A surface that mixes exposed hydrocarbon with charged groups poses a double problem: a binder must cover the nonpolar side chains without leaving nearby charges and backbone groups short of partners. This site on a Streptococcus sensor histidine kinase was such a surface, with leucines lying among aspartates and an arginine across helices and strands.

The target sequence, possibly one domain of the protein, was: MSVSLTYLSDILLTVDSSLDLDSLSPVTQSTLSMVLRELANNVIKHSKADSCQIRLSRNRGIILEFEDDGCGFKEVTGQELQSIRERLSLVDGDLEILSQSHPTIIRVHLKEGGKA

The starting binder was a nanobody: QVQLQESGGGLVQAGGSLRLSCAASERISLNYIVGWFRQGPGKEREFAAAIIPLMGMSYYADSVKGRFTISRDNDKNTVYLQMNSLKPDDTAVYYCAAVGLNEVVHIRSLSSYAYWGQGTQVTVSS

Structure prediction before any mutation:
């Protein structure tokens, strides 16, 4: 079975009205989907979260904020997020840890239109 | 307005399989979540499964995990629920539901879903 979020009691999703996901380039859509899947697999499992929130907005590209209510990372090393950073490098995106625990908040920025 | 129509229900022996389809009147885009809910005899409607196109991921109630698989086709007008290893307790009217992402969406909650099909009966005999 591929990735399952069944252990979460709730998932909250919010997409800013200014953002039409269907209008994004195929590369941007694919990258966004893969980053979300990797965050769900790598961050939620490590944080032992019971719920998570995903917020998408437009601000000079696409801003994705991933938040969970787990205990977070014992130590922020970036290694748990390395596969995501590698994928983001292909589209000049970046990843920032805004909060390490209670809640865990990760922000990803994707440029629209794919690579320069 | 999205309209949903379920099909594929019927009578099946325990241990058997059925595949339900949910046809949408409009394209189901990345901005939507689609779920399956079910209501057994004398029970309240309950969550069974959901697919999150944006994440390419799926969600299952504990009672169906490992036996049910939710999917959608490439043109994104149809969502499927493959039901394997069926048990008498799976007997229910199965409802397809959908919601657009414009506010906070609680994926397991009936109140989050704005569009509902009319339901298709699944009966599992022992």
């Amino acid at each position: 079975m591929s990735v399952s979020l069944t252990y979460l009691s709730d998932i909250l999703l919010t997409v800013d009205s200014s953002l039409d996901l269907d209008s994004l380039s195929p590369v941007t859509q694919s990258t966004l989907s893969m980053v979300l899947r990797e965050l769900a697999n790598n961050v939620i499992k490590h944080s032992k979260a019971d719920s998570c929130q995903i917020r998408l907005s437009r601000n000079r590209g696409i801003i994705l904020e991933f938040e969970d209510d787990g205990c977070g990372f014992k130590e922020v090393t970036g290694q748990e997020l390395q596969s995501i950073r590698e994928r983001l490098s292909l589209v000049d995106g970046d990843l920032e840890i805004l909060s390490q625990s209670h809640p865990t908040i990760i922000r990803v920025h994707l440029k629209e239109g794919g690579k320069a | 307005q999205v309209q949903l129509q379920e099909s594929g229900g019927g009578l099946v022996q325990a241990g058997g399989s059925l595949r339900l389809s949910c046809a949408a009147s409009e394209r189901i885009s990345l901005n939507y979540i689609v779920g399956w809910f079910r209501q057994g005899p004398g029970k309240e409607r309950e969550f069974a499964a959901a697919i999150i196109p944006l994440m390419g991921m799926s969600y299952y109630a504990d009672s169906v995990k490992g036996r049910f698989t939710i999917s959608r086709d490439n043109d994104k007008n149809t969502v499927y629920l493959q039901m394997n290893s069926l048990k008498p307790d799976d007997t229910a009217v199965y409802y397809c539901a959908a919601v657009g992402l414009n506010e906070v969406v609680h994926i397991r909650s009936l109140s989050s879903y704005a569009y509902w099909g009319q339901g298709t009966q699944v009966t599992v005999s022992s």

All structures and binding outcomes here came from computation, not experiment. Numbering ran sequentially along each chain, following no antibody scheme. The binder met the target through three loops, CDR1, CDR2 and CDR3, and each step altered the best design so far.

In the variant with arginine in place of His106 and isoleucine in place of Leu110, both in CDR3, the binder's predicted hold was essentially unchanged. Arginine exchanged a hydrogen bond to target Asp10 for a salt bridge and still lay against target Leu12. Position 110 made no lasting contact either way. Neither substitution was kept.

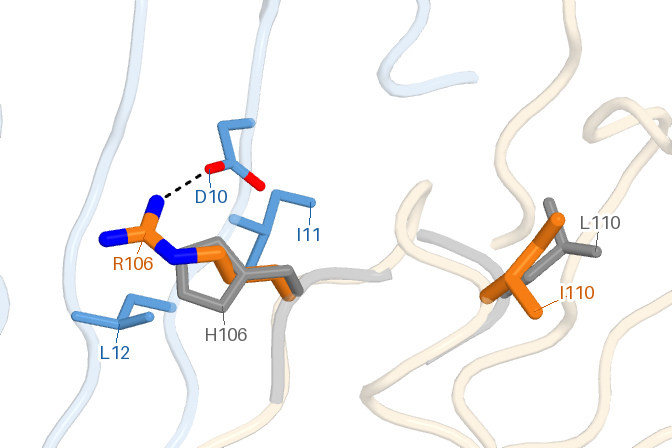
Arginine in place of His106 and isoleucine in place of Leu110, with target Asp10, Ile11 and Leu12; old side chains are gray, new ones orange and target residues blue. Dashes in these pictures mark polar contacts in a single prediction; the text goes by what most predictions agree on, which may be fewer bonds.

With glutamate in place of Gly56 and valine in place of Ile107, predicted binding was stronger than for the starting design. In CDR2, glycine had only grazed target Arg37, whereas glutamate paired with its charge and rested against target Ser33. Valine lost contact with target Leu13 but formed a backbone hydrogen bond to target Ile11. Either substitution could have helped, and both were carried forward.

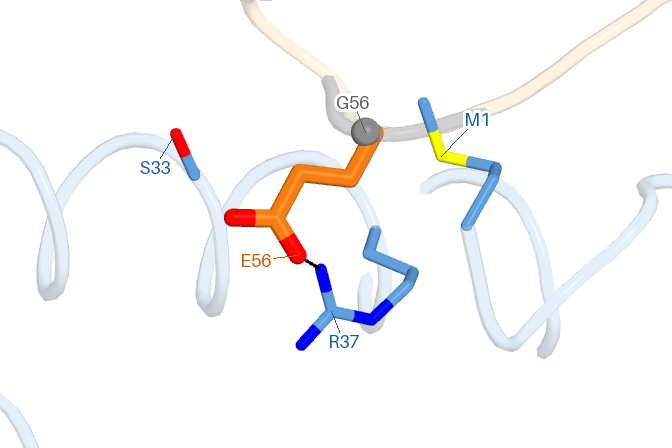
Glutamate in place of Gly56, with target Met1, Ser33 and Arg37.

Scoring of proline in place of Val104 and arginine in place of His106 put predicted binding above the best design so far. Proline covered target Leu12 as valine had. Arginine now bonded to the backbone of target Asp10 and formed a salt bridge with target Asp50, while binder Asn31 lost hydrogen bonds. Since arginine had brought no gain earlier, the proline or the changed surroundings may have mattered. Both substitutions were kept.

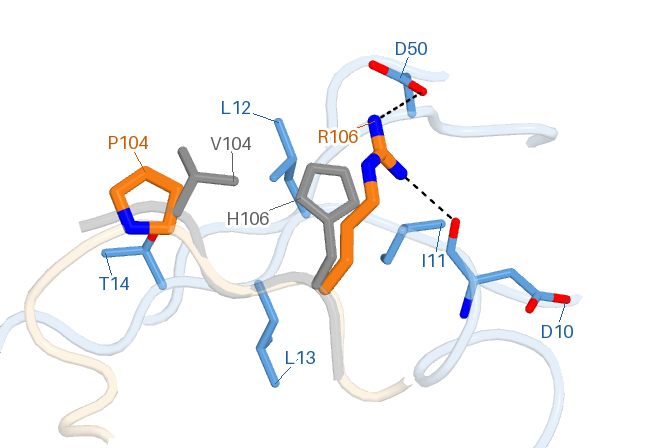
Proline in place of Val104 and arginine in place of His106, with target Asp10, Leu12 and Asp50, the old binder laid onto the new pose.

In the variant with glutamine in place of Met57 and tyrosine in place of Asn102, the modelled hold was far weaker. Glutamine gained a hydrogen bond to target Asn41 but gave up methionine's packing against target Leu5 and Arg37. Position 102 in CDR3 remained peripheral. The lost packing was a plausible cause, though the tyrosine could not be cleared.

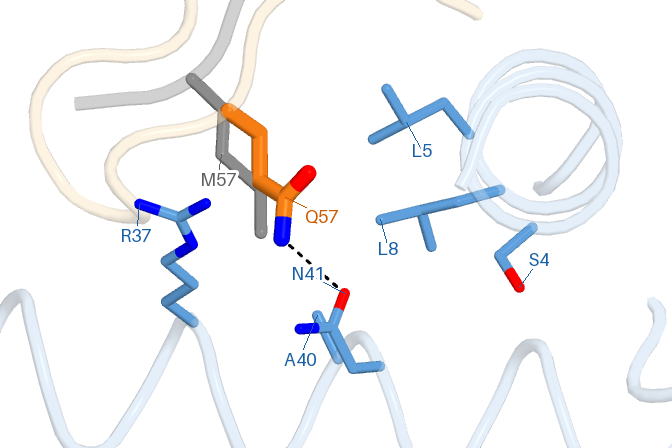
Glutamine in place of Met57, with target Leu5, Arg37 and Asn41.

With isoleucine in place of Glu103 and methionine in place of Val105, expected binding was about the same as for the best design so far. Position 103 still only skimmed the target. Position 105 bonded to target Leu13 backbone to backbone, which either side chain allowed. The pair was set aside.

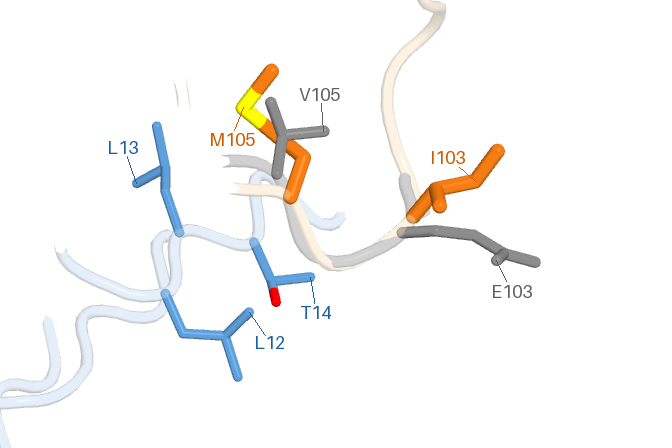
Isoleucine in place of Glu103 and methionine in place of Val105, with target Leu12, Leu13 and Thr14.

Scoring of serine in place of Leu30 and asparagine in place of Tyr59 put predicted binding below the best design so far. In CDR1, serine kept the backbone hydrogen bond to target Asp22 but lost leucine's contact with target Leu21 and Gln29. In CDR2, tyrosine's broad contact with target Leu5, Thr6, Leu8 and Ser9 gave way to a hydrogen bond to that leucine's backbone. Either loss of packing could have been responsible.

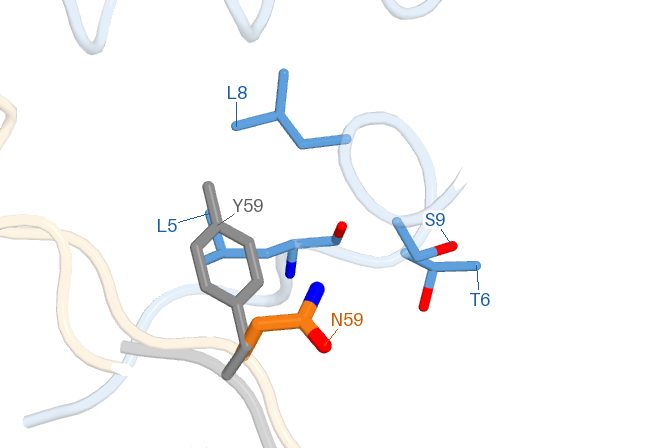
Asparagine in place of Tyr59, with target Leu5, Thr6, Leu8 and Ser9.

In the variant with aspartate in place of Leu54 and tryptophan in place of Arg106, the computed hold was far weaker. The CDR2 leucine had nestled among target Val15, Leu21 and Leu36, whereas aspartate hardly reached the surface, probably because burying a charge among hydrocarbons is costly. Tryptophan lost arginine's polar links to target Asp10 and Asp50. The whole binder also shifted, so the two effects could not be separated.

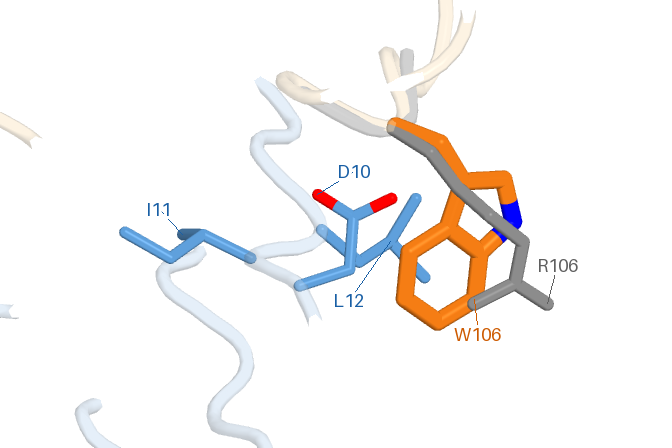
Tryptophan in place of Arg106, with target Asp10, Ile11 and Leu12, the old binder laid onto the new pose.

With isoleucine in place of Leu30 and aspartate in place of Ser58, predicted binding roughly matched the best design so far. Isoleucine preserved the nonpolar contact with target Leu21 and the backbone hydrogen bond to target Asp22, while position 58 stayed at the fringe. Neither was adopted.

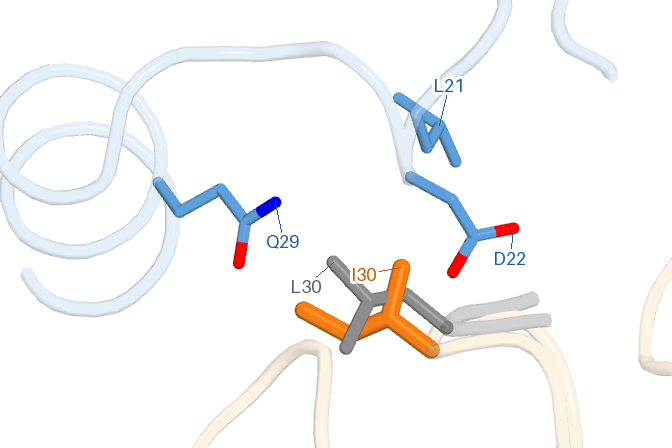
Isoleucine in place of Leu30, with target Leu21, Asp22 and Gln29.

Scoring of threonine in place of Leu30 and tyrosine in place of Met55 put expected binding far below the best design so far. Threonine still touched target Leu21, but binder positions 29 and 30 lost their hydrogen bonds to target Asp22. In CDR2, tyrosine reached target Ile54 while losing target Leu8 and the backbone hydrogen bond to target Arg37. Its hydroxyl may have suited this nonpolar patch poorly, although the loosened CDR1 offered another explanation.

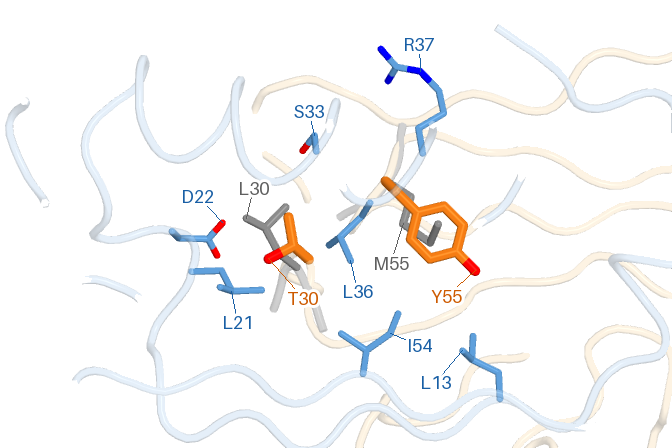
Threonine in place of Leu30 and tyrosine in place of Met55, with target Leu21, Asp22, Leu36 and Ile54.

In the variant with serine in place of Leu30 and tryptophan in place of Leu101, the predicted hold was weaker. The large CDR3 ring reached target Leu21 and Leu56 but surrendered contact with target Leu13 and the backbone pairing with target Val15. Binder positions 29 and 30 again let go of target Asp22. The new contacts apparently did not repay these losses.

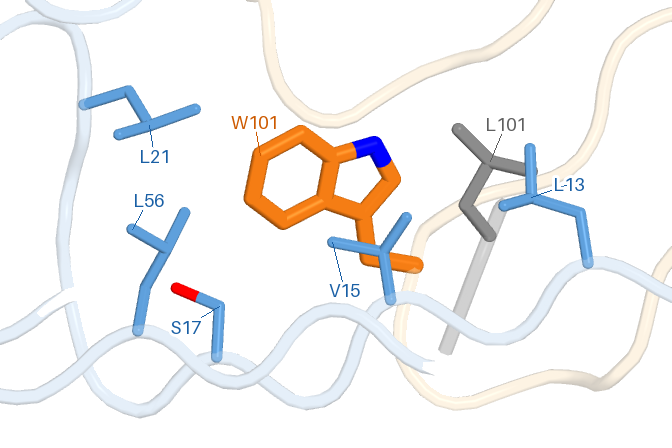
Tryptophan in place of Leu101, with target Leu13, Val15, Leu21 and Leu56.

With asparagine in place of Ser29 and leucine in place of Arg106, modelled binding was weaker than for the best design so far. Asparagine maintained the hydrogen bond to target Asp22. Leucine still lay against target Ile11 and Leu12 but lost the bonds to target Asp10 and Asp50, suggesting, without proving, that position 106 benefited from a polar group.

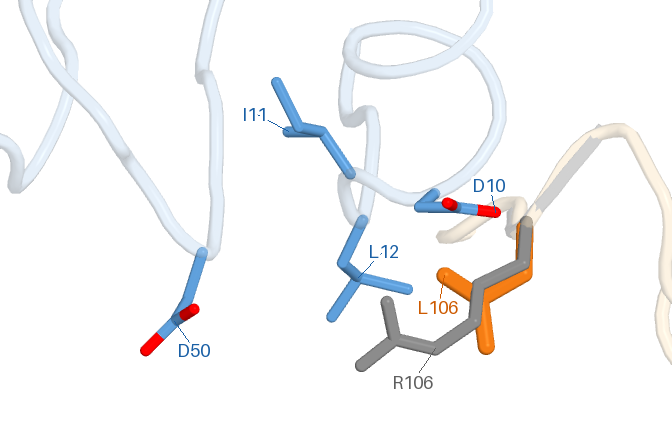
Leucine in place of Arg106, with target Asp10, Ile11, Leu12 and Asp50.

Scoring of isoleucine in place of Met57 and alanine in place of Ser58 left predicted binding level with the best design so far. Unlike the earlier glutamine, isoleucine retained the packing against target Leu5 and Arg37, consistent with a preference for a nonpolar side chain. Alanine scarcely met the target. Neither was kept.

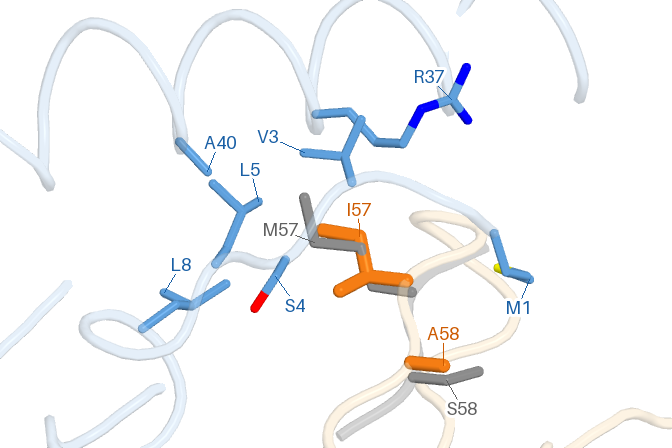
Isoleucine in place of Met57 and alanine in place of Ser58, with target Val3, Leu5 and Arg37.

In the variant with valine in place of Ile33 and threonine in place of Ser58, the expected hold was about the same. Neither new side chain made sustained contact, and the old ones had offered little or none. The best design so far stood.

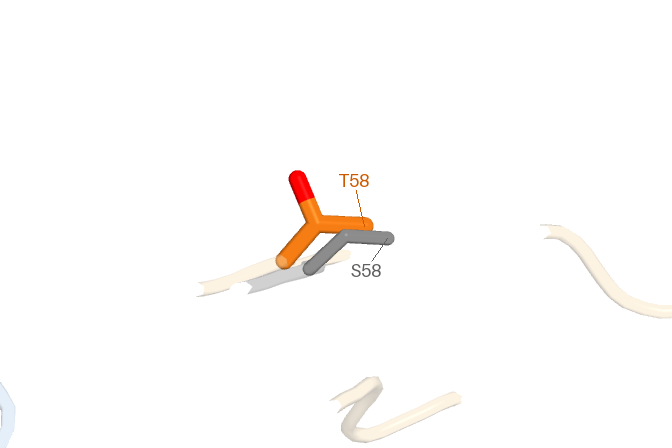
Threonine in place of Ser58, with no target residue near enough to draw.

With leucine in place of Asn31 and phenylalanine in place of Met55, predicted binding was stronger than for the best design so far. In CDR1, leucine gave up a hydrogen bond but presented pure hydrocarbon to target Val15 and Leu21. Phenylalanine kept methionine's contacts and added target Leu13, Ala40 and Ile54. Better nonpolar burial probably outweighed the losses, which included the salt bridge from binder Arg106 to target Asp50. Both substitutions were carried forward.

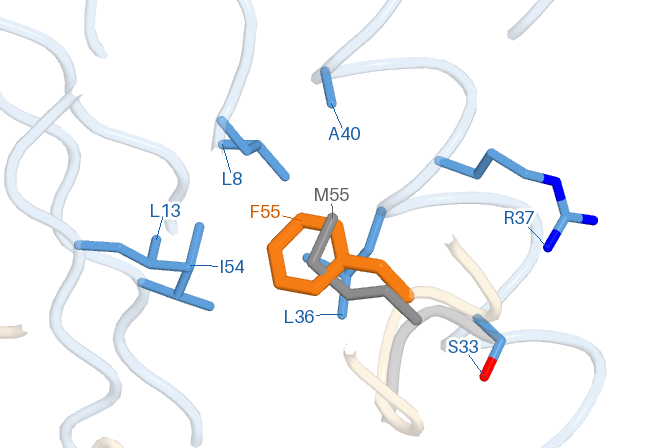
Phenylalanine in place of Met55, with target Leu8, Leu13, Leu36, Ala40 and Ile54.

Scoring of tyrosine in place of Phe55 and valine in place of Pro104 put predicted binding far below the best design so far. The complex could not be modelled reliably, so contacts offered no explanation. Tyrosine at position 55 had now accompanied two large losses, casting suspicion on its hydroxyl, but neither step had tested it alone.

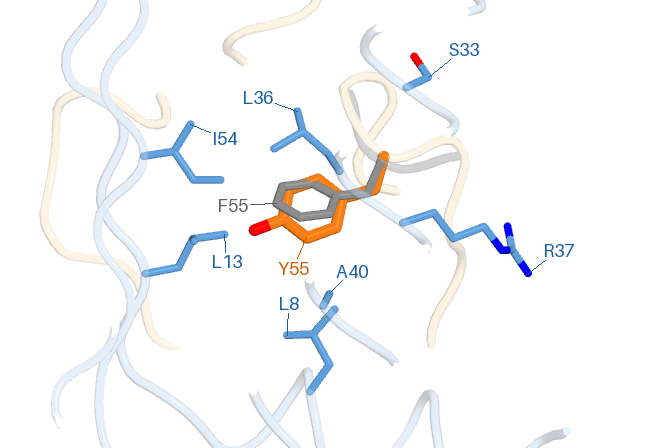
Tyrosine in place of Phe55, with target Leu8, Leu13, Leu36 and Ile54.

In the variant with methionine in place of Phe55 and histidine in place of Arg106, the computed hold was essentially unchanged. Methionine still covered target Leu8, Leu13 and Leu36, and histidine bonded to the backbone of target Ile11. That both could revert hinted that binder Leu31 and Pro104 had contributed to the earlier gains, although opposing effects might have cancelled here. The reversions were not adopted.

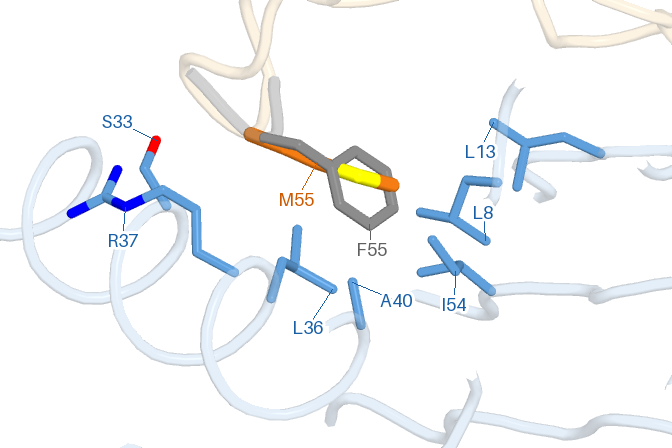
Methionine in place of Phe55, with target Leu8, Leu13, Leu36 and Ile54.

With tryptophan in place of Leu54 and isoleucine in place of Met57, predicted binding was far weaker than for the best design so far. Tryptophan found target Leu32 and Leu56 but lost target Val15 and the backbone hydrogen bond to target Ser33, while CDR1 lost its bonds to target Asp22. Because isoleucine had been tolerated earlier, the ring's bulk was the likelier cause.

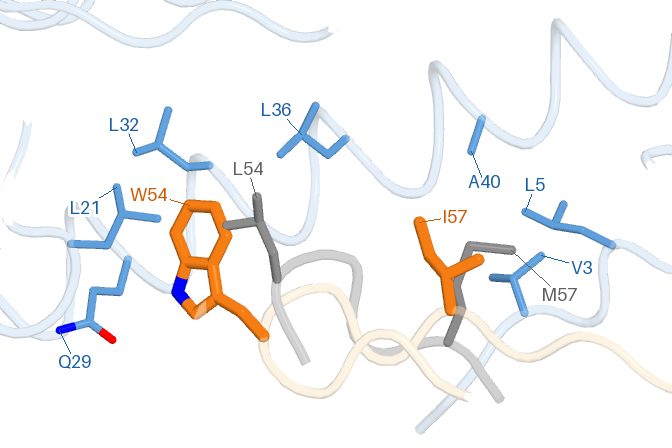
Tryptophan in place of Leu54 and isoleucine in place of Met57, with target Leu5, Leu21, Leu32 and Leu36.

The best design overall thus carried Leu31, Phe55, Glu56, Pro104, Arg106 and Val107. Its interface was modelled with confidence, and it was predicted to bind far better than the starting nanobody.

Its sequence was: QVQLQESGGGLVQAGGSLRLSCAASERISLLYIVGWFRQGPGKEREFAAAIIPLFEMSYYADSVKGRFTISRDNDKNTVYLQMNSLKPDDTAVYYCAAVGLNEPVRVRSLSSYAYWGQGTQVTVSS

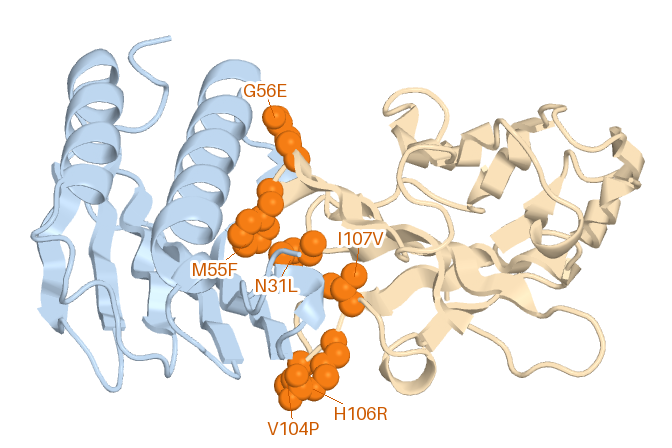
The whole final complex, with the target pale blue, the binder pale orange and the side chains that differ from the start as orange spheres.

The predictions favored a closely fitted nonpolar core: binder leucines at 31, 54 and 101 around target Val15, leucine or isoleucine at 30 against target Leu21, phenylalanine or methionine at 55 among target Leu8, Leu13 and Leu36, and methionine or isoleucine at 57. The best design also set binder Tyr59 against target Leu8 and binder Pro104 against target Leu12.

Around that core, they favored polar partners: glutamate at binder position 56 for target Arg37, arginine or histidine at 106 for the target backbone near Asp10, and hydrogen bonds from binder positions 29 and 30 to target Asp22. Backbone pairing held CDR3 along the target strand at Leu13 and Val15, while binder position 58 accepted varied side chains. The choices to avoid, each inferred from paired substitutions, were small polar residues at binder positions 30 and 59, aspartate at 54, tryptophan at 54 or 101, tyrosine at 55, glutamine at 57, and leucine or tryptophan at 106.